# A nanobody against a Pseudomonadota DUF4440 protein

The target is a DUF4440 domain-containing protein from Pseudomonadota, possibly a single domain of a longer chain. The site comprises a helix, a neighbouring strand and the N-terminal segment.

Target: MATSIHGNQTMNETDEVLAVAGRRATAMMAADVEGVALLLDERCVYTHSSGLTDTKESYIAALRKQAYIYHAVETVAVEHAVIIGHLVILNSVMRVSMTVKATGTSVDRKIKVTEMWVRDQEGPGWKLLISHSTNLA

Starting nanobody: QVQLVESGGGLVRPGGSLRLSCAASGSISNLNIMGWYRQAPGKQRELVARIIFKTLTEYADSVKGRFTISRDNAKNAVYLQMNSLKPEDTAVYYCNAHDIFDPKDNYWGQGTQVTVSS

Computed backbone of the complex, before any changes:
Amino acid sequence: MATSIHGNQTMNETDEVLAVAGRRATAMMAADVEGVALLLDERCVYTHSSGLTDTKESYIAALRKQAYIYHAVETVAVEHAVIIGHLVILNSVMRVSMTVKATGTSVDRKIKVTEMWVRDQEGPGWKLLISHSTNLA
Amino acid sequence: QVQLVESGGGLVRPGGSLRLSCAASGSISNLNIMGWYRQAPGKQRELVARIIFKTLTEYADSVKGRFTISRDNAKNAVYLQMNSLKPEDTAVYYCNAHDIFDPKDNYWGQGTQVTVSS
């Protein structure tokens, strides 16, 4: 298992992805739609805890309409981090507090999220390729 | 504003055990990475073990299987259980806590000496 500090590739990539995931969370809470868009891979598949699946285009369109207003997007725990080539897979518990504009419904719950981050081929950094969320009781 | 204070170092024979403690004063709610580093004379400081967002742990290869890091959020404390100690584990051990999202929020303790010798 390559958890060695002297195998810095593994630790550096995990740190980079944890930081960029935090930048996405901050952008979501700030309603910074372009900031979010910059962190999504063009091929992104985004499955919400409701089971709704978005593409990058449909997710960003929903954010522009303020269909979701995020009050908190917080990493509670990171349970697994796996590096496979140029991918980093995070499995985390997150707290999400939000209002769904269409219904006025407020949600504040913990979710389990698996995220796949891919190294950006056009610049430094990472882009979110897959997000898949499951509600926790 | 955050101060980290290490304790639990000392002299121990090879094969022995020590438990290091790092207590934090001040607010550490945003410090999502905590860990232990060590520095032997004439060497660079190196990561020994860290815990990320409460649950994910990472260890240096040289200590894997012998050292265990844990965190007690209620006490604002981090611990390093060191078993099967070897002379090459001799070093000053430093506690570190930082926010992965803000490099300016990075705090170090003053260190505690661990000496493993016959």

Both chains are numbered sequentially, without an antibody numbering scheme. All structures and effects on binding described here were computed, not measured.

At the start, the nanobody's CDR2 lay along the target strand: F53 packed against target T75, A77 and V78, while T55 and L56 hydrogen-bonded to the V78 backbone. On the target helix, binder R50 formed a salt bridge with D15, and CDR3 residues I100 and F101 covered D15, A19 and G22. Framework residues L47 and D61 met target I5 and S4. Each variant was compared with its parent, the best design so far, and only improvements were carried forward.

## CDR2 and the strand around target V78

F53Y with Y59G made binding less likely, by the model. No reliable pose emerged. F53 had packed on the strand, where a hydroxyl might be hard to accommodate, while Y59 had only grazed target residues 3 to 5. Glycine could also have loosened the binder's backbone.

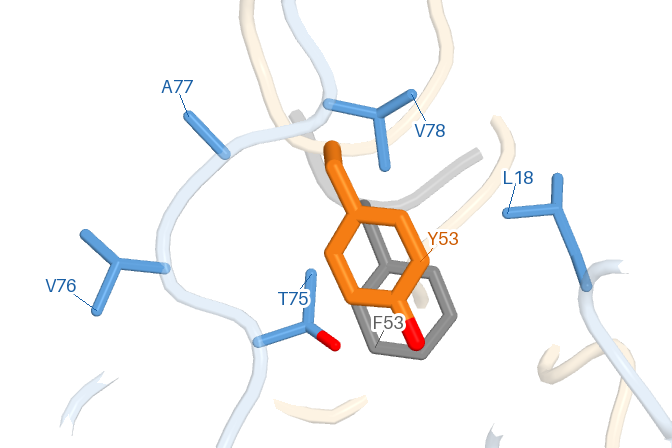
F53Y near target L18 and T75 to V78, with the old side chain gray, the new one orange and target residues blue. Here and below, any dashes link polar atoms that lie close in one sampled model; the description keeps to bonds found in a majority of the models.

L56I alone lowered the predicted likelihood of binding. Leucine had both packed on target V78 and paired with its backbone, whereas isoleucine gave no dependable pose. Branching next to the main chain may suit this close approach poorly.

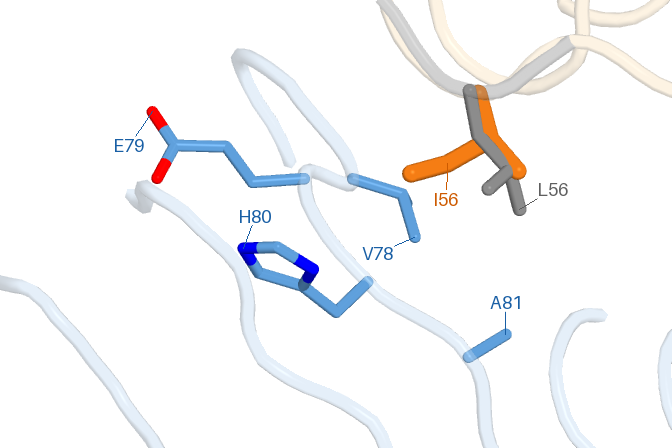
L56I laid onto the parent's pose, beside target V78 to A81.

Combining L56I with F101Y also left the nanobody less likely to bind in the model. F101 had rested on target A19 and G22, but the variant could not be placed with confidence. Since L56I was harmful alone, this said little about the tyrosine.

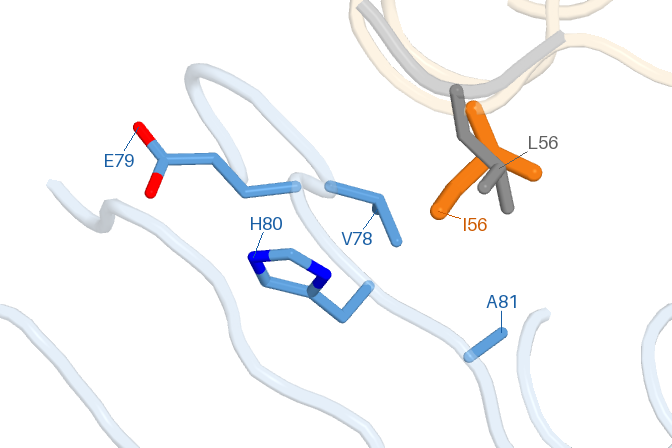
L56I from the double mutant, overlaid on the parent's pose near target V78 to A81.

T55R with T57I was more likely to bind, by the model, and became the parent. In place of threonine's hydrogen bond to the target V78 backbone, arginine packed along A77 and E79 and formed a salt bridge with E79. The pose shifted, and binder F53 gained a backbone hydrogen bond to V78. Position 57 made no steady contact before or after, so the arginine was the likelier contributor, though it was not tested alone.

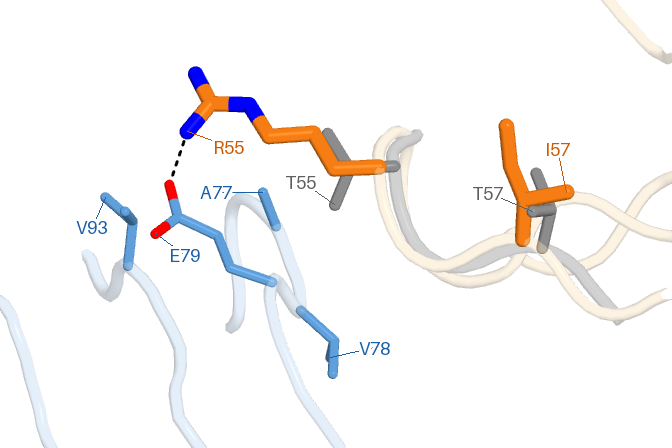
T55R and T57I with target A77, V78, E79 and V93.

## CDR2, CDR3 and the target helix

E58A reduced the modelled chance of binding. The glutamate had only brushed target N12 and T14, yet alanine left the pose uncertain. Such faint contacts did not explain the loss.

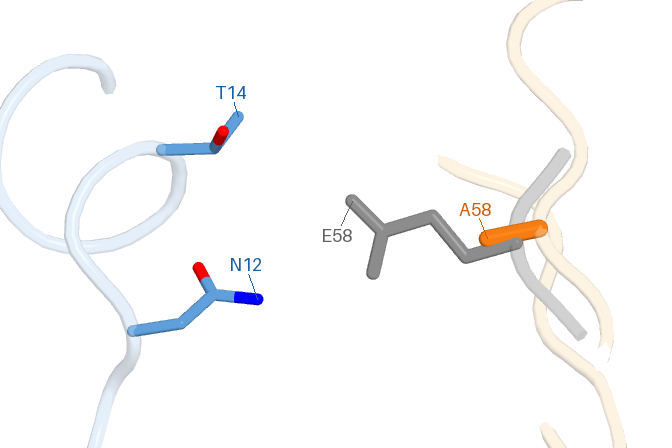
E58A beside target N12 and T14.

With R50K and F53A, binding was predicted to be far less likely. R50 had paired with target D15, and F53 had spanned helix residue L18 and the strand. No convincing complex remained. Lysine keeps the charge but lacks arginine's broad hydrogen-bonding group, and alanine removes the ring, so either could have been responsible.

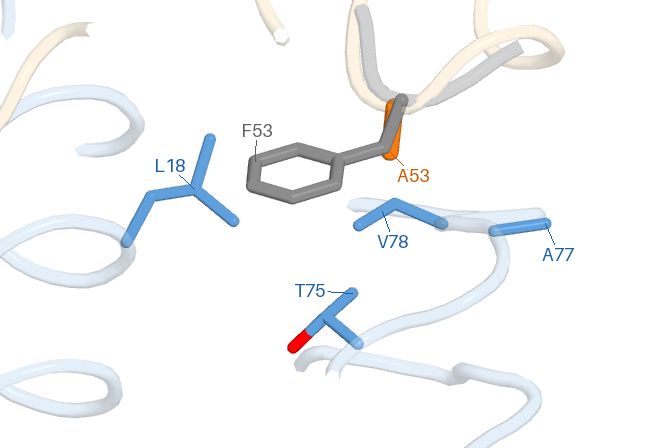
F53A laid onto the parent's pose, with target L18, T75, A77 and V78.

R55G, L56F, H98E and F101Y together were far less likely to bind, by the model. The pose was unresolved. Glycine removed the side chain that paired with target E79, and glutamate replaced a histidine hydrogen-bonded to target Q9, adding negative charge near an acidic helix. Both were plausible costs, inseparable from the two aromatic substitutions.

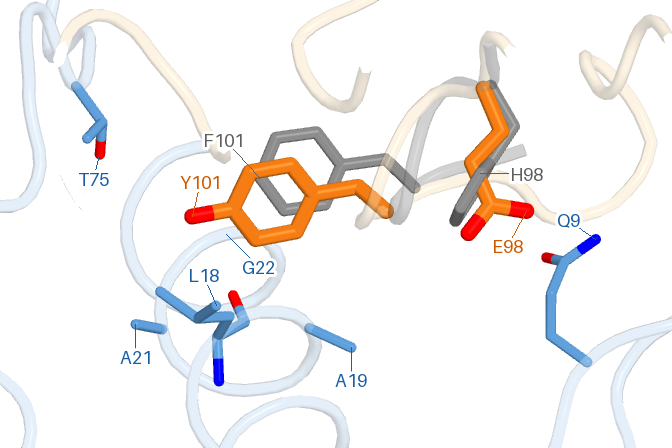
F101Y and H98E overlaid on the parent's pose, with target Q9, L18, A19, A21, G22 and T75.

L56Y, Y59L, H98K and F101Y raised the predicted likelihood of binding, and all were carried forward. Y56 kept the backbone pairing with target V78, extended its packing from V78 and H80 to E79 and A81, and hydrogen-bonded to the A81 backbone. K98 exchanged histidine's Q9 contacts for a salt bridge with target D15. Y101 touched G22 but no longer A19, and position 59 still had no steady partner. As the pose shifted, binder I100 gained target L18, while R55 stopped packing on E79 but kept its salt bridge. The longer reach at 56 and the positive charge at 98 were reasonable explanations, though neither was isolated.

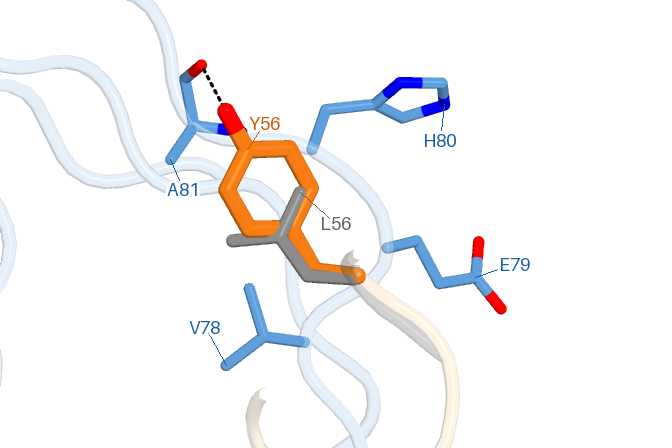
L56Y alongside target V78 to A81.

## The surface between helix and strand

The model rated I52V with Y101I less likely to bind. I52 had packed on target V78, whereas the shorter valine only skimmed it and L18. I101 still touched target G22, but the pose moved and binder Y56 lost its packing on E79. Looser hydrophobic filling may have been the cost.

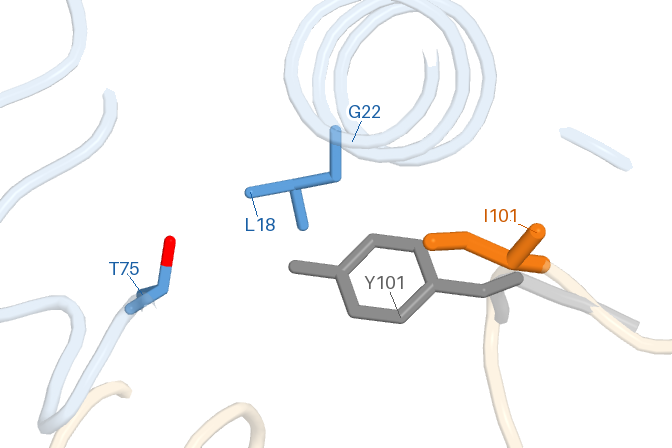
Y101I with target L18, G22 and T75.

F53R alone made binding far less likely in the model. Phenylalanine had packed among target L18, T75, A77 and V78, and arginine yielded no trustworthy pose. This largely nonpolar patch probably offered nothing to compensate a buried charge.

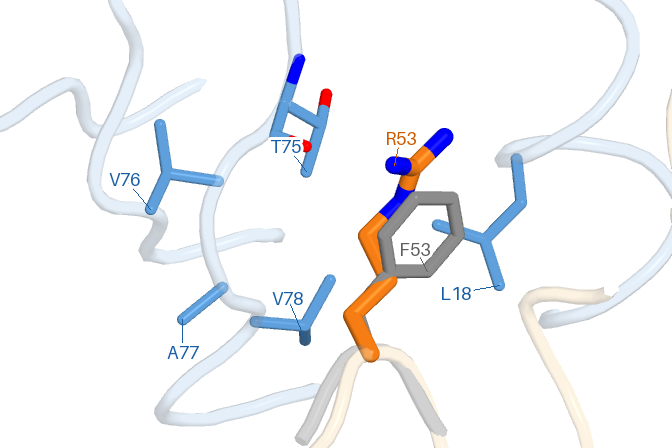
F53R laid onto the parent's pose, near target L18 and T75 to V78.

The modelled chance of binding fell sharply with R50N, F53K, Y56L and Y101W. No pose was well defined. This variant removed the charge that paired with target D15 from position 50, put one into the nonpolar patch, shortened residue 56 and enlarged the ring over target G22. The lysine echoed F53R, but blame could not be assigned.

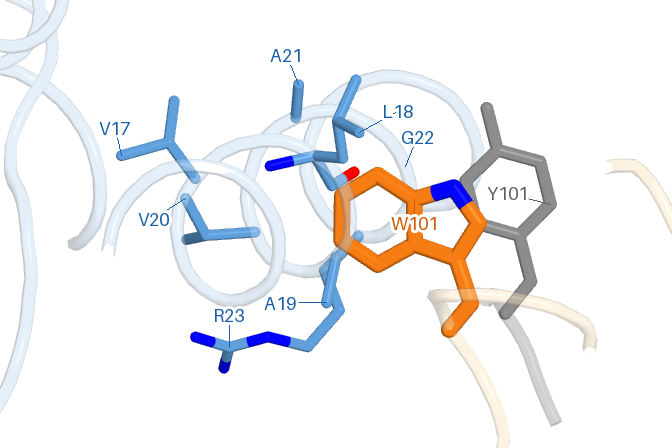
Y101W overlaid on the parent's pose, against target V17 to R23.

R50K with F53Y was likewise far less likely to bind, by the model. Although both mutations were conservative, the complex could not be placed reliably. The target D15 salt bridge, the nonpolar patch or both may demand a precise fit.

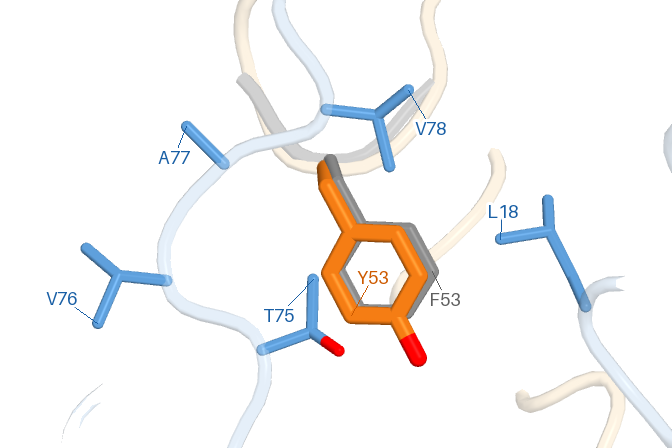
F53Y beside target L18 and T75 to V78.

## The strand edge and the N-terminal segment

R55L with Y101Q lowered the computed likelihood of binding. Leucine still packed on target A77 but could not form the E79 salt bridge, and glutamine still touched G22. Binder Y56 lost its E79 packing, while D61 gained a hydrogen bond to target S4. The result was consistent with charge mattering at 55, although the ring at 101 was lost too.

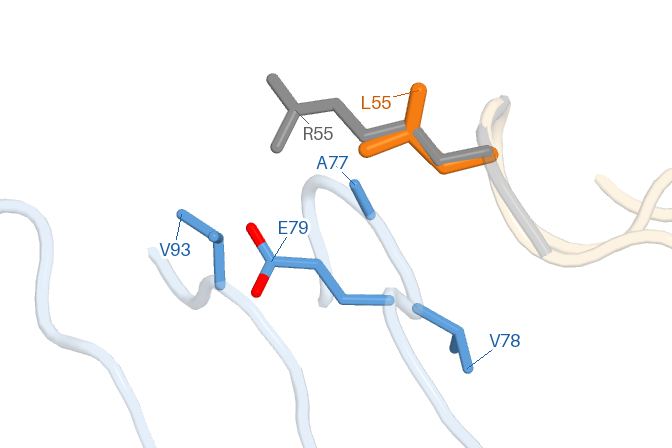
R55L with target A77, V78, E79 and V93.

F53G with Y56L made the nanobody far less likely to bind, according to the model. Both rings that had lain on the strand around target V78 were gone, and no credible pose was found. Since leucine had served at 56 in earlier parents, glycine was the stronger suspect.

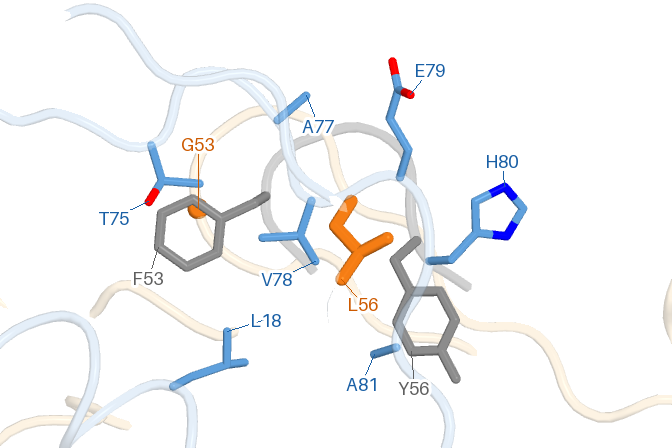
Y56L and F53G with target L18, T75 and A77 to A81.

For F53P, K54E, R55T and I100V, predicted binding was again far less likely. The pose was indeterminate. Proline lacks both the aromatic ring and a backbone NH, and threonine gave up the salt bridge to target E79. K54 had only grazed target V76 and A77, while valine shortened a side chain packed on the helix. Any of these could have contributed.

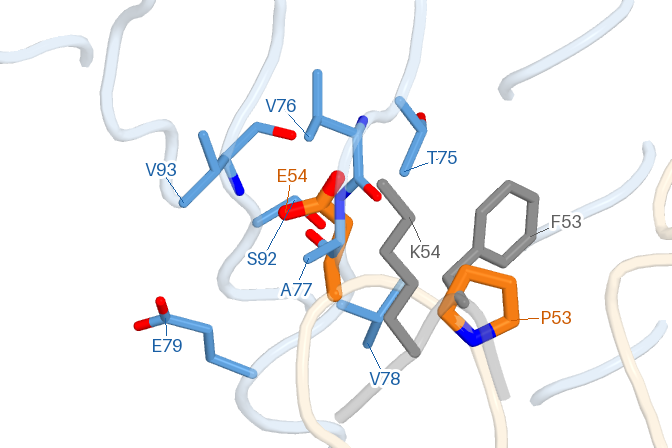
F53P and K54E laid onto the parent's pose, with target T75 to E79, S92 and V93.

E58Q alone was far more likely to bind, by the model, and was kept. Where glutamate had hardly met the target, glutamine packed on I5 and hydrogen-bonded to T14. The pose shifted, bringing binder Y37 and R50 onto target M11. Y56 gained a hydrogen bond to target T3 while losing its E79 packing and its A81 hydrogen bond. Because alanine had hurt in an earlier parent, removing the charge was probably insufficient; glutamine also retains the length and can donate a hydrogen bond.

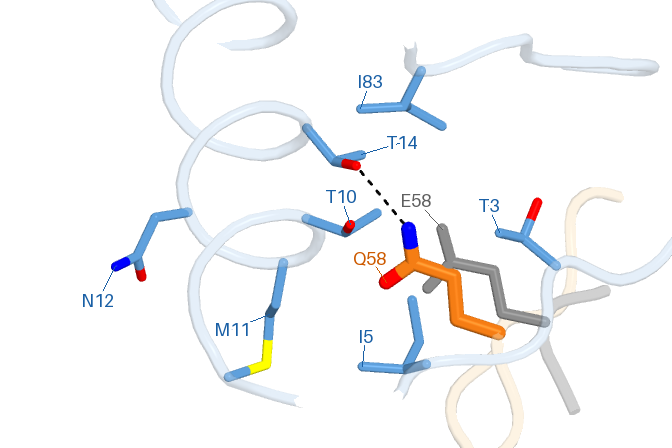
E58Q with target T3, I5, T10, M11, N12, T14 and I83.

## The assembled interface

The best design carried T55R, L56Y, T57I, E58Q, Y59L, H98K and F101Y, and was far more likely to bind than the start, by the model.

Final nanobody: QVQLVESGGGLVRPGGSLRLSCAASGSISNLNIMGWYRQAPGKQRELVARIIFKRYIQLADSVKGRFTISRDNAKNAVYLQMNSLKPEDTAVYYCNAKDIYDPKDNYWGQGTQVTVSS

In its confidently predicted interface, binder I57, L59 and D61 made backbone hydrogen bonds along target M1, T3 and I5, and Y37, L47 and R50 gathered around target M11.

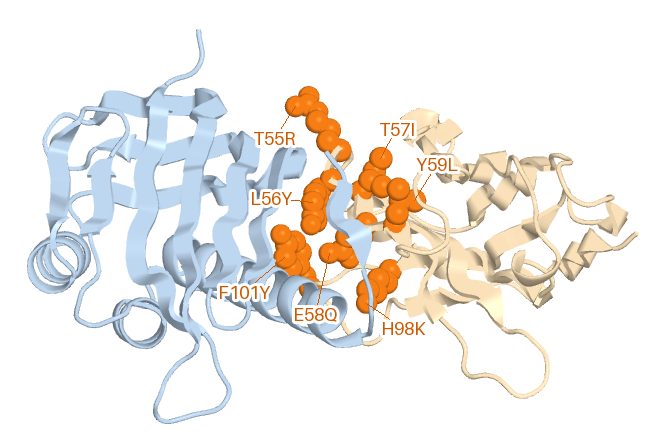
The final complex, target pale blue and binder pale orange, with side chains that differ from the start as orange spheres.

The predictions favor a binder that pairs its backbone with both the target's N-terminal segment and V78. Single mutations gave the clearest support to phenylalanine at 53, between helix and strand, and to a neutral, hydrogen-bonding glutamine at 58. Combined mutations supported tyrosine at 56 and positive side chains facing the target's acids: R50 and K98 at D15, and R55 at E79. Isoleucines at 52 and 100 supplied nonpolar packing, while the evidence for tyrosine at 101 was weaker. The predictions argue against charge at 53, isoleucine at 56 and alanine at 58. Less directly, they discourage any other replacement of F53 or R50, and loss of the positive charge at 55.